Student: The target is a bacterial phospholipase D, with this sequence: MKNLATWLLAAAFTTAALPAFAVEPSVQVGYSPEGSARVLVLSAIDSAKTSIRMMAYSFTAPDIMKALVAAKKRGVDVKIVIDERGNTGRASIAAMNYIANSGIPLRTDSDFPIQHDKVIIVDNVTVETGSFNFTKAAETKNSENAVVIWNMPKLAESFLEHWQDRWNRGRDYRSSY

The starting minibinder is: MEISLEEFKKRYKVEDNVKPKKGYAYRIFRPDGTPAGILNVKKSGEWYVFDIVIQQFYKVKKD

A model of the two together, with the target as the first chain:
């Protein structure tokens, strides 16, 4: 019996790269006030596994803030840059303090008359965009549209470069509590 | 793809235990409370589900 054959059988594990998880691209649209825009925005956040990069104008909706904090608690890397002048009211400050107190990095951008973007970039592959400010009114009162483009890395990369520029201009927000 | 209404009720709970209305959409959860996706109720009364974990659409087959 050859002891070499036993050695060769015992040693054959190599570290394989994890398989790329390719999901086909798709596009969904939702509308307000009928509820489909709200639930689509929340579903983009809820789907996050690794990262969220978000830019906003009005930033107030409690259910969206809770979804962002839940993502942070799952270990998702969440970073948010919002318009400064559009977020000075009580509802904005409450939302901003809630986000900052959860350990989510939050910045305000004042380099433009308005940072009017309403964008969520998820896992560097998915983009949410549209008219939908992250507010209760956008969820239930206003006529709104929201689009999620699932699993389009090149589009997400383009939006991420845009996000990164606005983030770099931003000023860190510290909770007032 | 299709699932029965009975199967929908086994897999999902609608947010805040509301009864879905025609022309509206709702967040849906798994029974353990984890977010599962979207229920769209068309104006026709047809139900469509999007599951965010597997990123799959189902039509709910109502009798």
């Amino acid at each position: 019996m050859k002891n070499l054959a036993t050695w060769l059988l015992a040693a054959a594990f190599t570290t394989a790269a994890l398989p790329a998880f390719a999901v086909e691209p798709s596009v969904q649209v939702g509308y307000s006030p009928e509820g489909s825009a709200r639930v689509l925005v929340l579903s983009a956040i809820d789907s996050a596994k690794t990262s969220i990069r978000m830019m906003a104008y009005s930033f107030t909706a409690p259910d969206i803030m809770k979804a962002l904090v839940a993502a942070k608690k799952r270990g998702v890397d969440v970073k948010i840059v919002i318009d400064e002048r559009g977020n000075t009211g009580r509802a904005s400050i409450a939302a901003m303090n809630y986000i900052a107190n959860s350990g989510i990095p939050l910045r305000t951008d004042s380099d433009f008359p308005i940072q009017h973007d309403k964008v969520i970039i998820v896992d560097n592959v998915t983009v949410e965009t549209g008219s939908f400010n992250f507010t209760k009114a956008a969820e239930t009162k206003n006529s709104e549209n929201a689009v999620v483009i699932w699993n389009m890395p090149k589009l997400a990369e383009s939006f991420l470069e845009h996000w990164q520029d606005r983030w770099n201009r931003g000023r860190d927000y510290r909770s007032s509590y | 793809m299709e699932i029965s209404l009975e199967e929908f009720k086994k897999r999902y709970k609608v947010e805040d235990n509301v009864k879905p209305k025609k022309g509206y959409a709702y967040r849906i959860f798994r029974p353990d409370g984890t977010p599962a996706g979207i229920l769209n109720v068309k104006k026709s009364g047809e139900w469509y589900v999007f599951d965010i974990v597997i990123q799959q659409f189902y039509k709910v087959k109502k009798d």

All structures and effects on binding here are computed predictions, not measurements.

The first variant is N40Q, where the binder's asparagine only grazes target S36. What happens?

Tutor: The modelled interface improves, and this variant becomes the incumbent, the design that further changes build on. Q40 also just grazes target S36. Glutamine offers the same amide with a longer reach, but the contacts don't explain the gain.

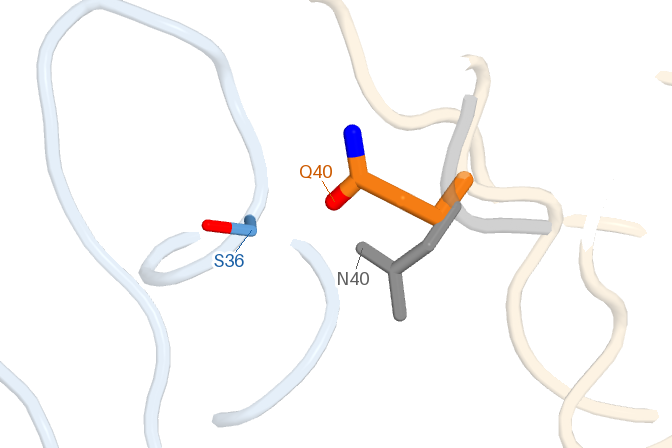
N40Q beside target S36, with the old side chain in gray, the new one in orange and target residues in blue. The close-ups each come from a single predicted structure, whose polar contacts are dashed; some don't hold up in repeat predictions, and the text doesn't count them.

Student: What about A25G with I52V? Binder A25 rests on target S36 and shares a backbone hydrogen bond with target E34, while I52 lies against target S43, D46 and S47.

Tutor: The pair is predicted to be severely damaging, and no reliable bound arrangement emerges. Both changes remove carbon from the interface, and glycine may also loosen its strand. Either could be responsible.

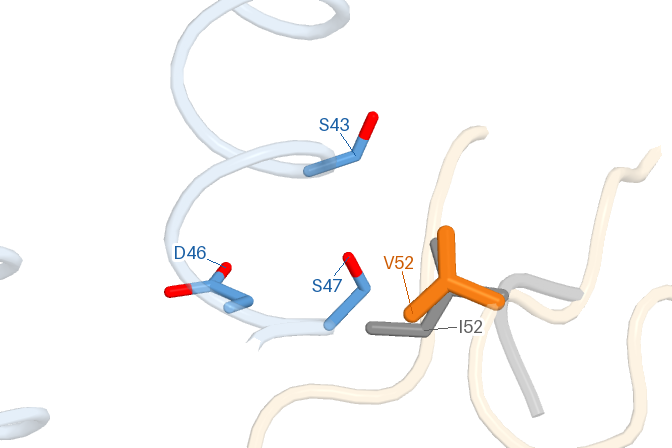
I52V beside target S43, D46 and S47.

Student: And G23K with Q55W? Binder G23 brushes target E34, and Q55 leans on target W150 while hydrogen bonding to target N151.

Tutor: Predicted binding diminishes sharply, leaving no trustworthy placement. Lysine may restrict a backbone that needs glycine's freedom, or tryptophan may be too bulky for the glutamine's space.

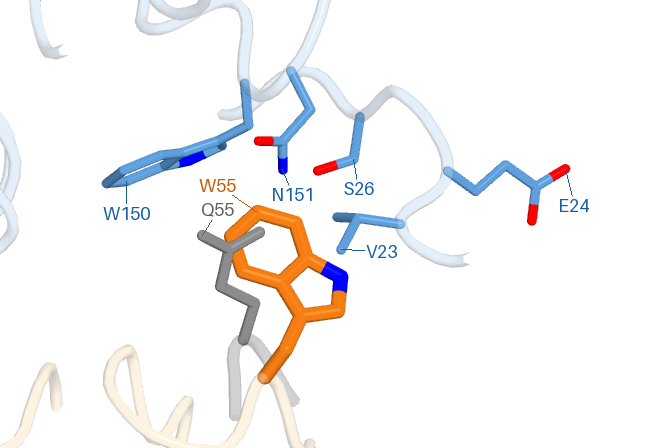
Q55W among target V23, W150 and N151.

Student: Suppose I52F comes alone, replacing the loop isoleucine that meets target S43, D46 and S47.

Tutor: The modelled interface deteriorates badly, and the binder cannot be docked with confidence. Here the cause is isolated. A rigid aromatic ring probably fits poorly against that target helix, at least in this incumbent.

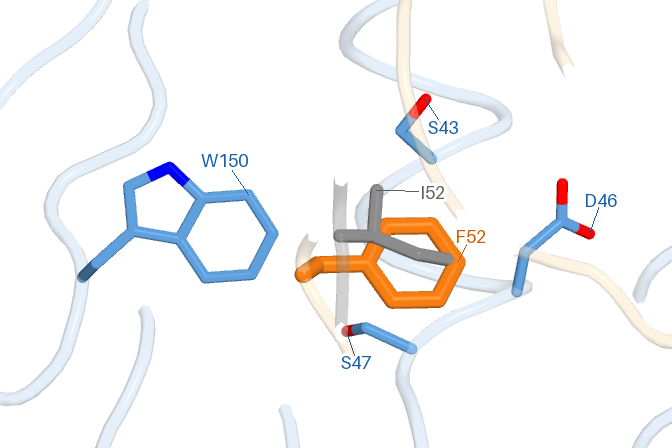
I52F near target S43, D46, S47 and W150.

Student: How do E15W and F50Y fare? Binder E15 forms a salt bridge with target R38, and F50 sits against target Q28 and W150.

Tutor: They are predicted to be very damaging, with no dependable complex to inspect. Tryptophan cannot replace the charge pairing, and tyrosine's hydroxyl may be costly to bury without a partner. This variant cannot separate those effects.

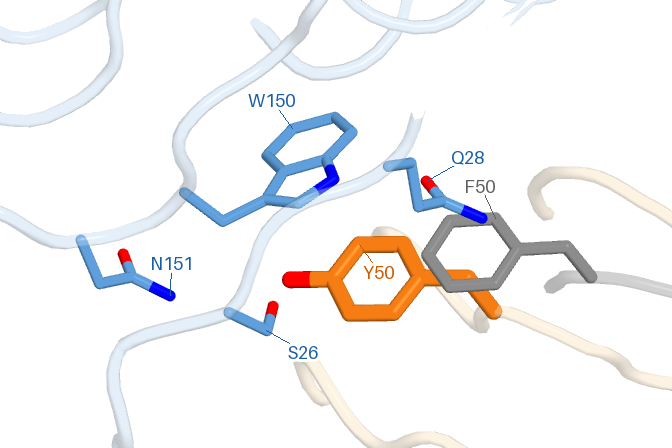
F50Y with target S26, Q28, W150 and N151.

Student: I38V shortens a binder strand residue that touches target V39, L40 and S43. Does that matter?

Tutor: It is predicted to diminish binding. Valine still reaches target V39 but loses target L40 and S43. Isoleucine's extra carbon apparently helps fill the space between binder strand and target helix.

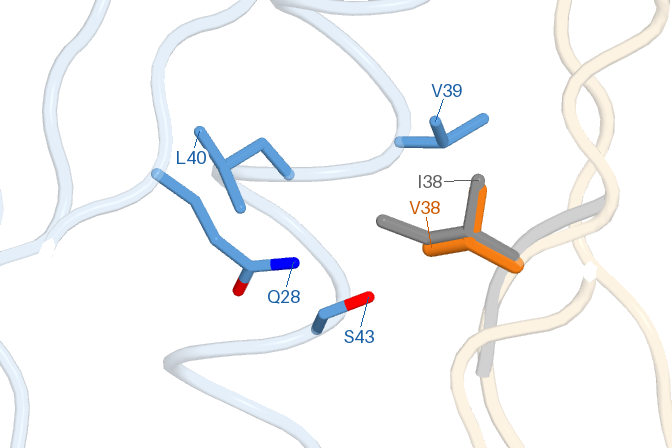
I38V facing target Q28, V39, L40 and S43.

Student: Next come A25M and Q55R. Binder A25 has its backbone bond to target E34 and its contact with target S36, while Q55 meets target W150 and N151.

Tutor: Together they are predicted to boost binding, so both join N40Q in the incumbent. M25 spans target S36, V39 and L40, and R55 stays on target W150 without the bond to target N151. The binder shifts, bringing its R27 onto target V39 and near the like charge of target R38. Meanwhile binder I38, F50 and I52 lose target L40, Q28 and S43, respectively. Methionine's cover of the hydrophobic patch plausibly outweighs those costs, though neither change can take sole credit.

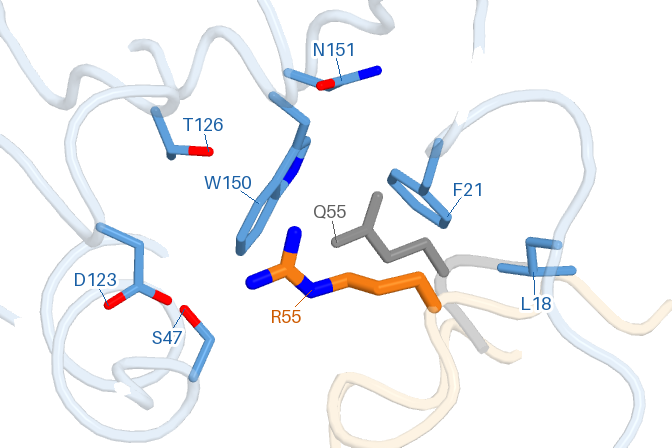
Q55R amid target S47, D123, T126, W150 and N151.

Student: What of I38T with R55M? Binder I38 now contacts target V39 and S43, and R55 lies on target W150.

Tutor: These are predicted to be tolerated, with no clear gain, so the incumbent stays. T38 keeps target V39 and hydrogen bonds to target Q28. M55 touches target V23 and W150, and binder I52 also reaches that tryptophan. The new contacts may simply balance those given up.

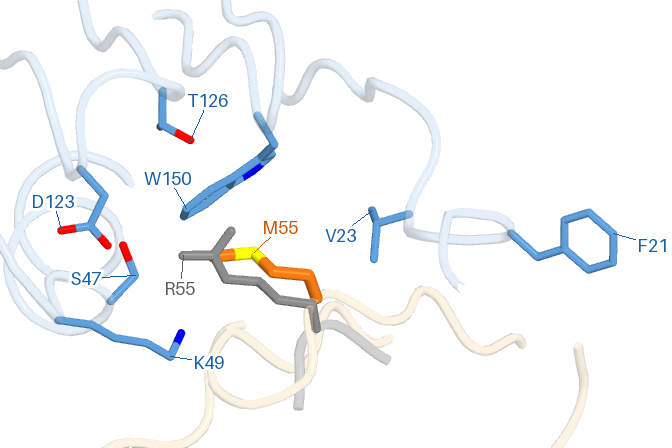
R55M with target V23, D123 and W150 among its neighbours.

Student: Consider E15D and F57D. Binder E15 pairs with target R38, whereas F57 only skims target S26 and Q28.

Tutor: The modelled interface deteriorates greatly, and no convincing placement remains. D15 keeps the charge but may fall short of the arginine. D57 swaps a broad ring for a small charged group that suits strands poorly. Both could contribute.

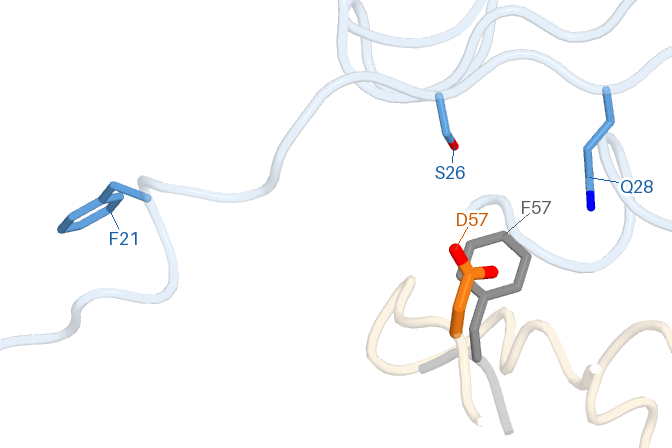
F57D near target F21, S26 and Q28.

Student: And M25W by itself, where the methionine covers target S36, V39 and L40?

Tutor: That is predicted to diminish binding steeply. W25 retains target S36 and V39 but loses target L40, despite being larger. A flexible chain can probably settle into a recess that a rigid double ring cannot enter.

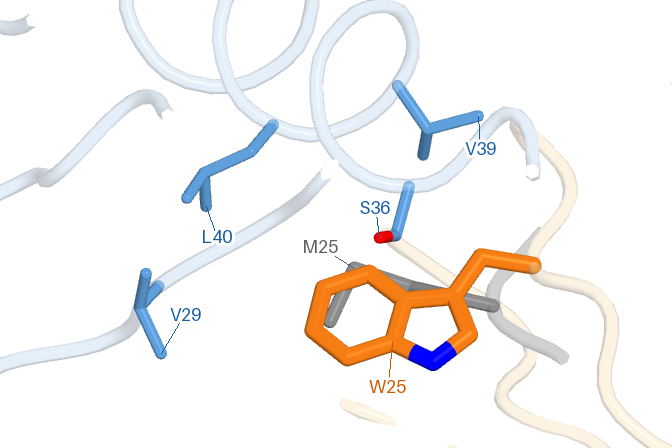
M25W against target V29, S36, V39 and L40.

Student: What happens with V14I and R55Q? Binder V14 has no consistent target contact, and R55 rests on target W150.

Tutor: The modelled interface is essentially unchanged, and neither change is kept. I14 stays uninvolved, while Q55 recovers the hydrogen bond to target N151. Position 55 seems to accept several long, flexible side chains, each finding its own partners.

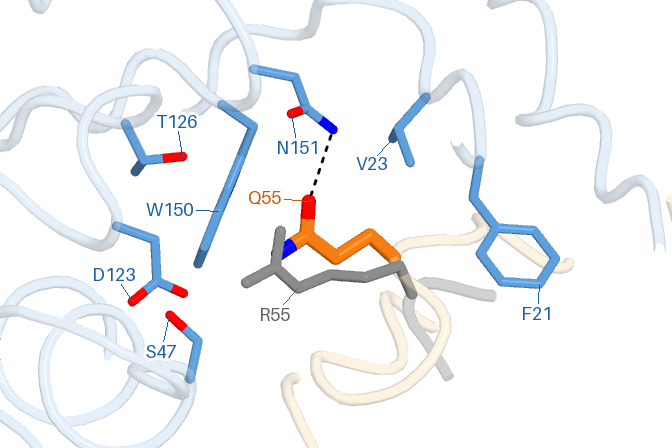
R55Q beside target D123, W150 and N151.

Student: How about M25Y with Q56Y? Binder M25 lies across target S36, V39 and L40, and Q56 lightly touches target F21.

Tutor: This variant is predicted to be highly damaging. Y25 meets target G35, S36 and V39 but misses target L40, and Y56 has no lasting contact. The binder moves, returning its F50 to target Q28 and its I52 to target S43, and drawing its R27 away from target R38 and V39. The echo of M25W suggests that rings fit badly at 25, although Q56Y may share the blame.

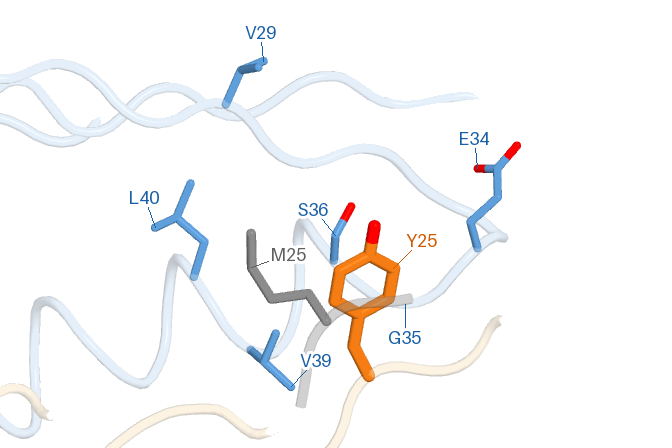
M25Y alongside target G35, S36, V39 and L40.

Student: V18A and I28L alter a binder loop and strand, at residues with no stable target contact. What follows?

Tutor: They are predicted to be advantageous, and both enter the incumbent. Neither new residue engages the target, but binder R55 gains a hydrogen bond to the backbone of target S47, and F57 settles on target S26. An adjustment within the binder may present that strand better, though which change matters is unresolved.

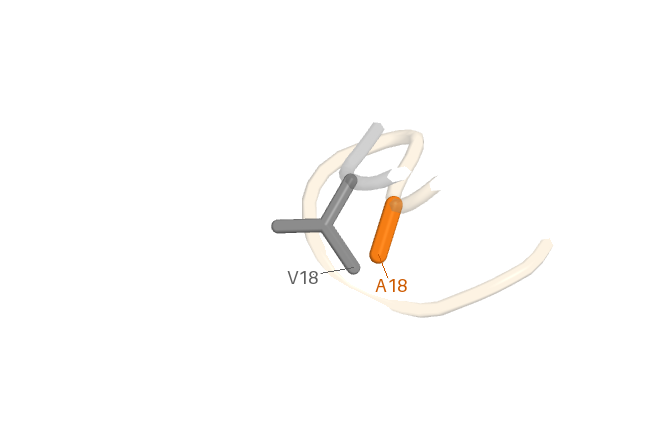
V18A, with no target residue near enough to be drawn.

Student: What does I52F do alongside F57N? Binder I52 now touches target D46 and S47, and F57 covers target S26 and Q28.

Tutor: The modelled interface deteriorates. F52 reaches target S43, D46, S47 and W150, but N57 loses its hold. Binder I38 also leaves target V39, and the hydrogen bonds from binder V53 to target K49 and binder R55 to target S47 disappear. The ring can be accommodated in this setting, perhaps by displacing its neighbours, though removing F57 could also explain the decline.

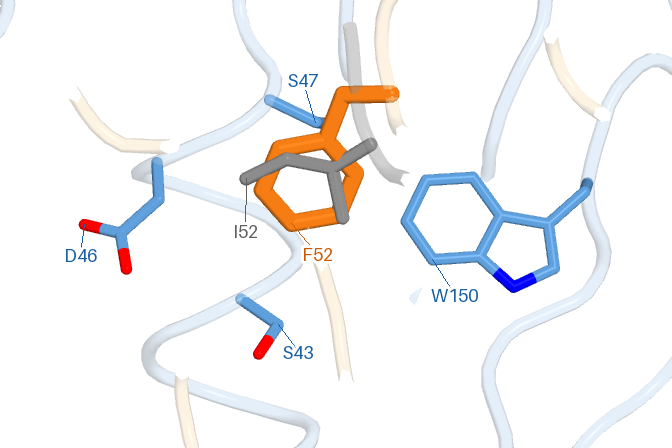
I52F set against target S43, D46, S47 and W150.

Student: And Q40Y with F50I? Binder Q40 now makes glancing contact with target Q28, and F50 presses on target W150.

Tutor: Predicted binding is greatly diminished. Y40 finds no steady partner, and I50 meets target F21 instead. As the binder shifts, its F57 leaves target S26, and its R55 loses both the bond to target S47 and a salt bridge that the incumbent makes with target D123. The aromatic pairing at 50 may hold this region in place, but Q40Y could matter too.

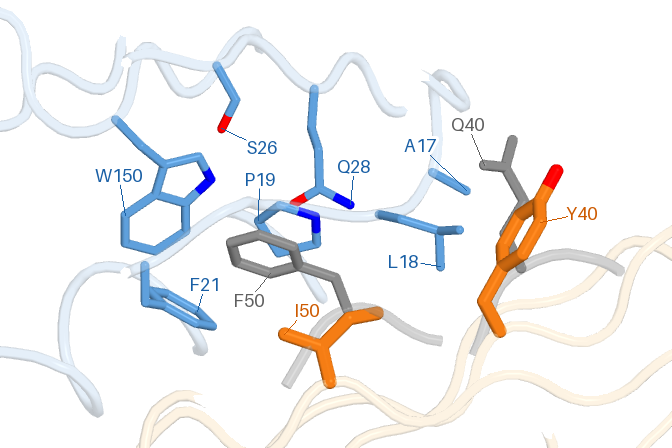
F50I and Q40Y with target F21, S26, Q28 and W150.

Student: Take E15N and V53Q. Binder E15 has its salt bridge to target R38, and V53 bonds through its backbone to target K49.

Tutor: The combination is predicted to be damaging. Q53 preserves the hydrogen bond, which needs no particular side chain, while neutral N15 has no regular contact. The missing salt bridge is therefore the likelier cause.

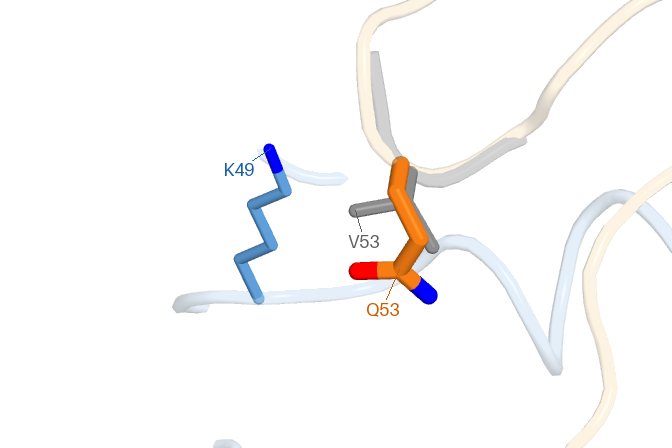
V53Q next to target K49.

Student: What about E15D with I52W, given E15's pairing with target R38 and I52's seat on target D46 and S47?

Tutor: Here the modelled interface deteriorates severely, with no credible bound position. A shortened acid and an oversized loop residue are both plausible causes. Since E15D has only appeared with another change, its own cost is unknown.

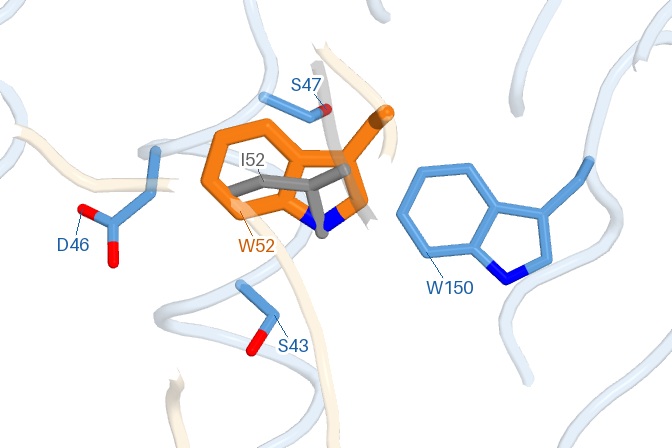
I52W beside target S43, D46, S47 and W150.

Student: How do I38F and V53L do? Binder I38 lies on target V39 and S43, and V53 has that backbone bond to target K49.

Tutor: They are predicted to diminish binding. F38 contacts target Q28, V39 and L40, while L53 merely brushes target K49. Binder R27 loses target V39, and binder F57 loses target S26. The ring may prop the surfaces apart, although the loop change could be just as important.

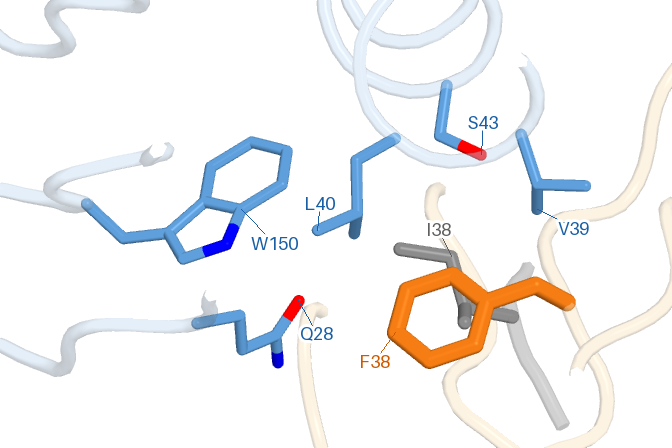
I38F among target Q28, V39, L40, S43 and W150.

Student: And R27L with I52Y? Binder R27 lies along target V39 and L42, near target R38, and forms a salt bridge with target D46. Binder I52 touches target D46 and S47.

Tutor: These are predicted to be strongly damaging, and the binder's position becomes uncertain. Leucine removes the possible repulsion from target R38 but cannot form the salt bridge, and tyrosine again puts a ring at 52. Either might disrupt the fit around target D46.

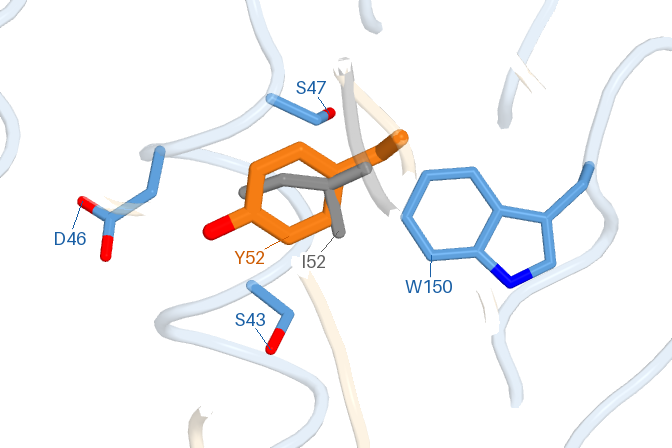
I52Y near target S43, D46, S47 and W150.

Student: Which design comes out best overall?

Tutor: The incumbent carrying V18A, A25M, I28L, N40Q and Q55R. Its modelled interface improves greatly on the starting one and is predicted with confidence. Its sequence is: MEISLEEFKKRYKVEDNAKPKKGYMYRLFRPDGTPAGILQVKKSGEWYVFDIVIRQFYKVKKD

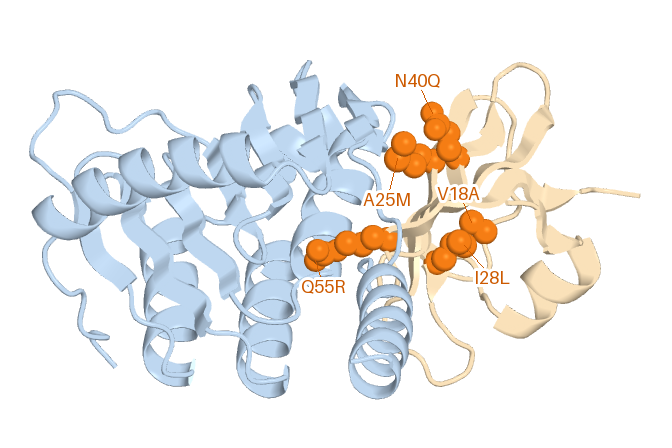
The whole final complex, with the target pale blue, the binder pale orange and side chains that differ from the start as orange spheres.

Student: So what does this target want from a binder?

Tutor: The predictions favor fitted, non-aromatic side chains along the target helix from S36 to S47. That means flexible methionine at binder 25, reaching target V39 and L40, and isoleucine at binder 38 and 52. Threonine at 38 is tolerated alongside R55M. Opposite charges flank this packing, with binder E15 meeting target R38 and binder R27 meeting target D46, on which binder P35 also rests.

On the target's strands, the predictions favor rings: binder F50 on target W150, and binder F57 on target S26 and Q28. Nearby, the backbone of binder V53 bonds to target K49. Binder 55 is more permissive, though arginine there links target S47 and D123. Glutamine is preferred to asparagine at binder 40, and A18 with L28 appears to help indirectly.

They argue against aromatic residues at binder 25 and 52, and against valine at 38. Less certainly, because those changes come in pairs, they also discourage rings at 38 and 55 and replacing binder E15, R27, F50 or F57. Above all, they favor side chains that fill their own space while leaving their neighbours' contacts intact.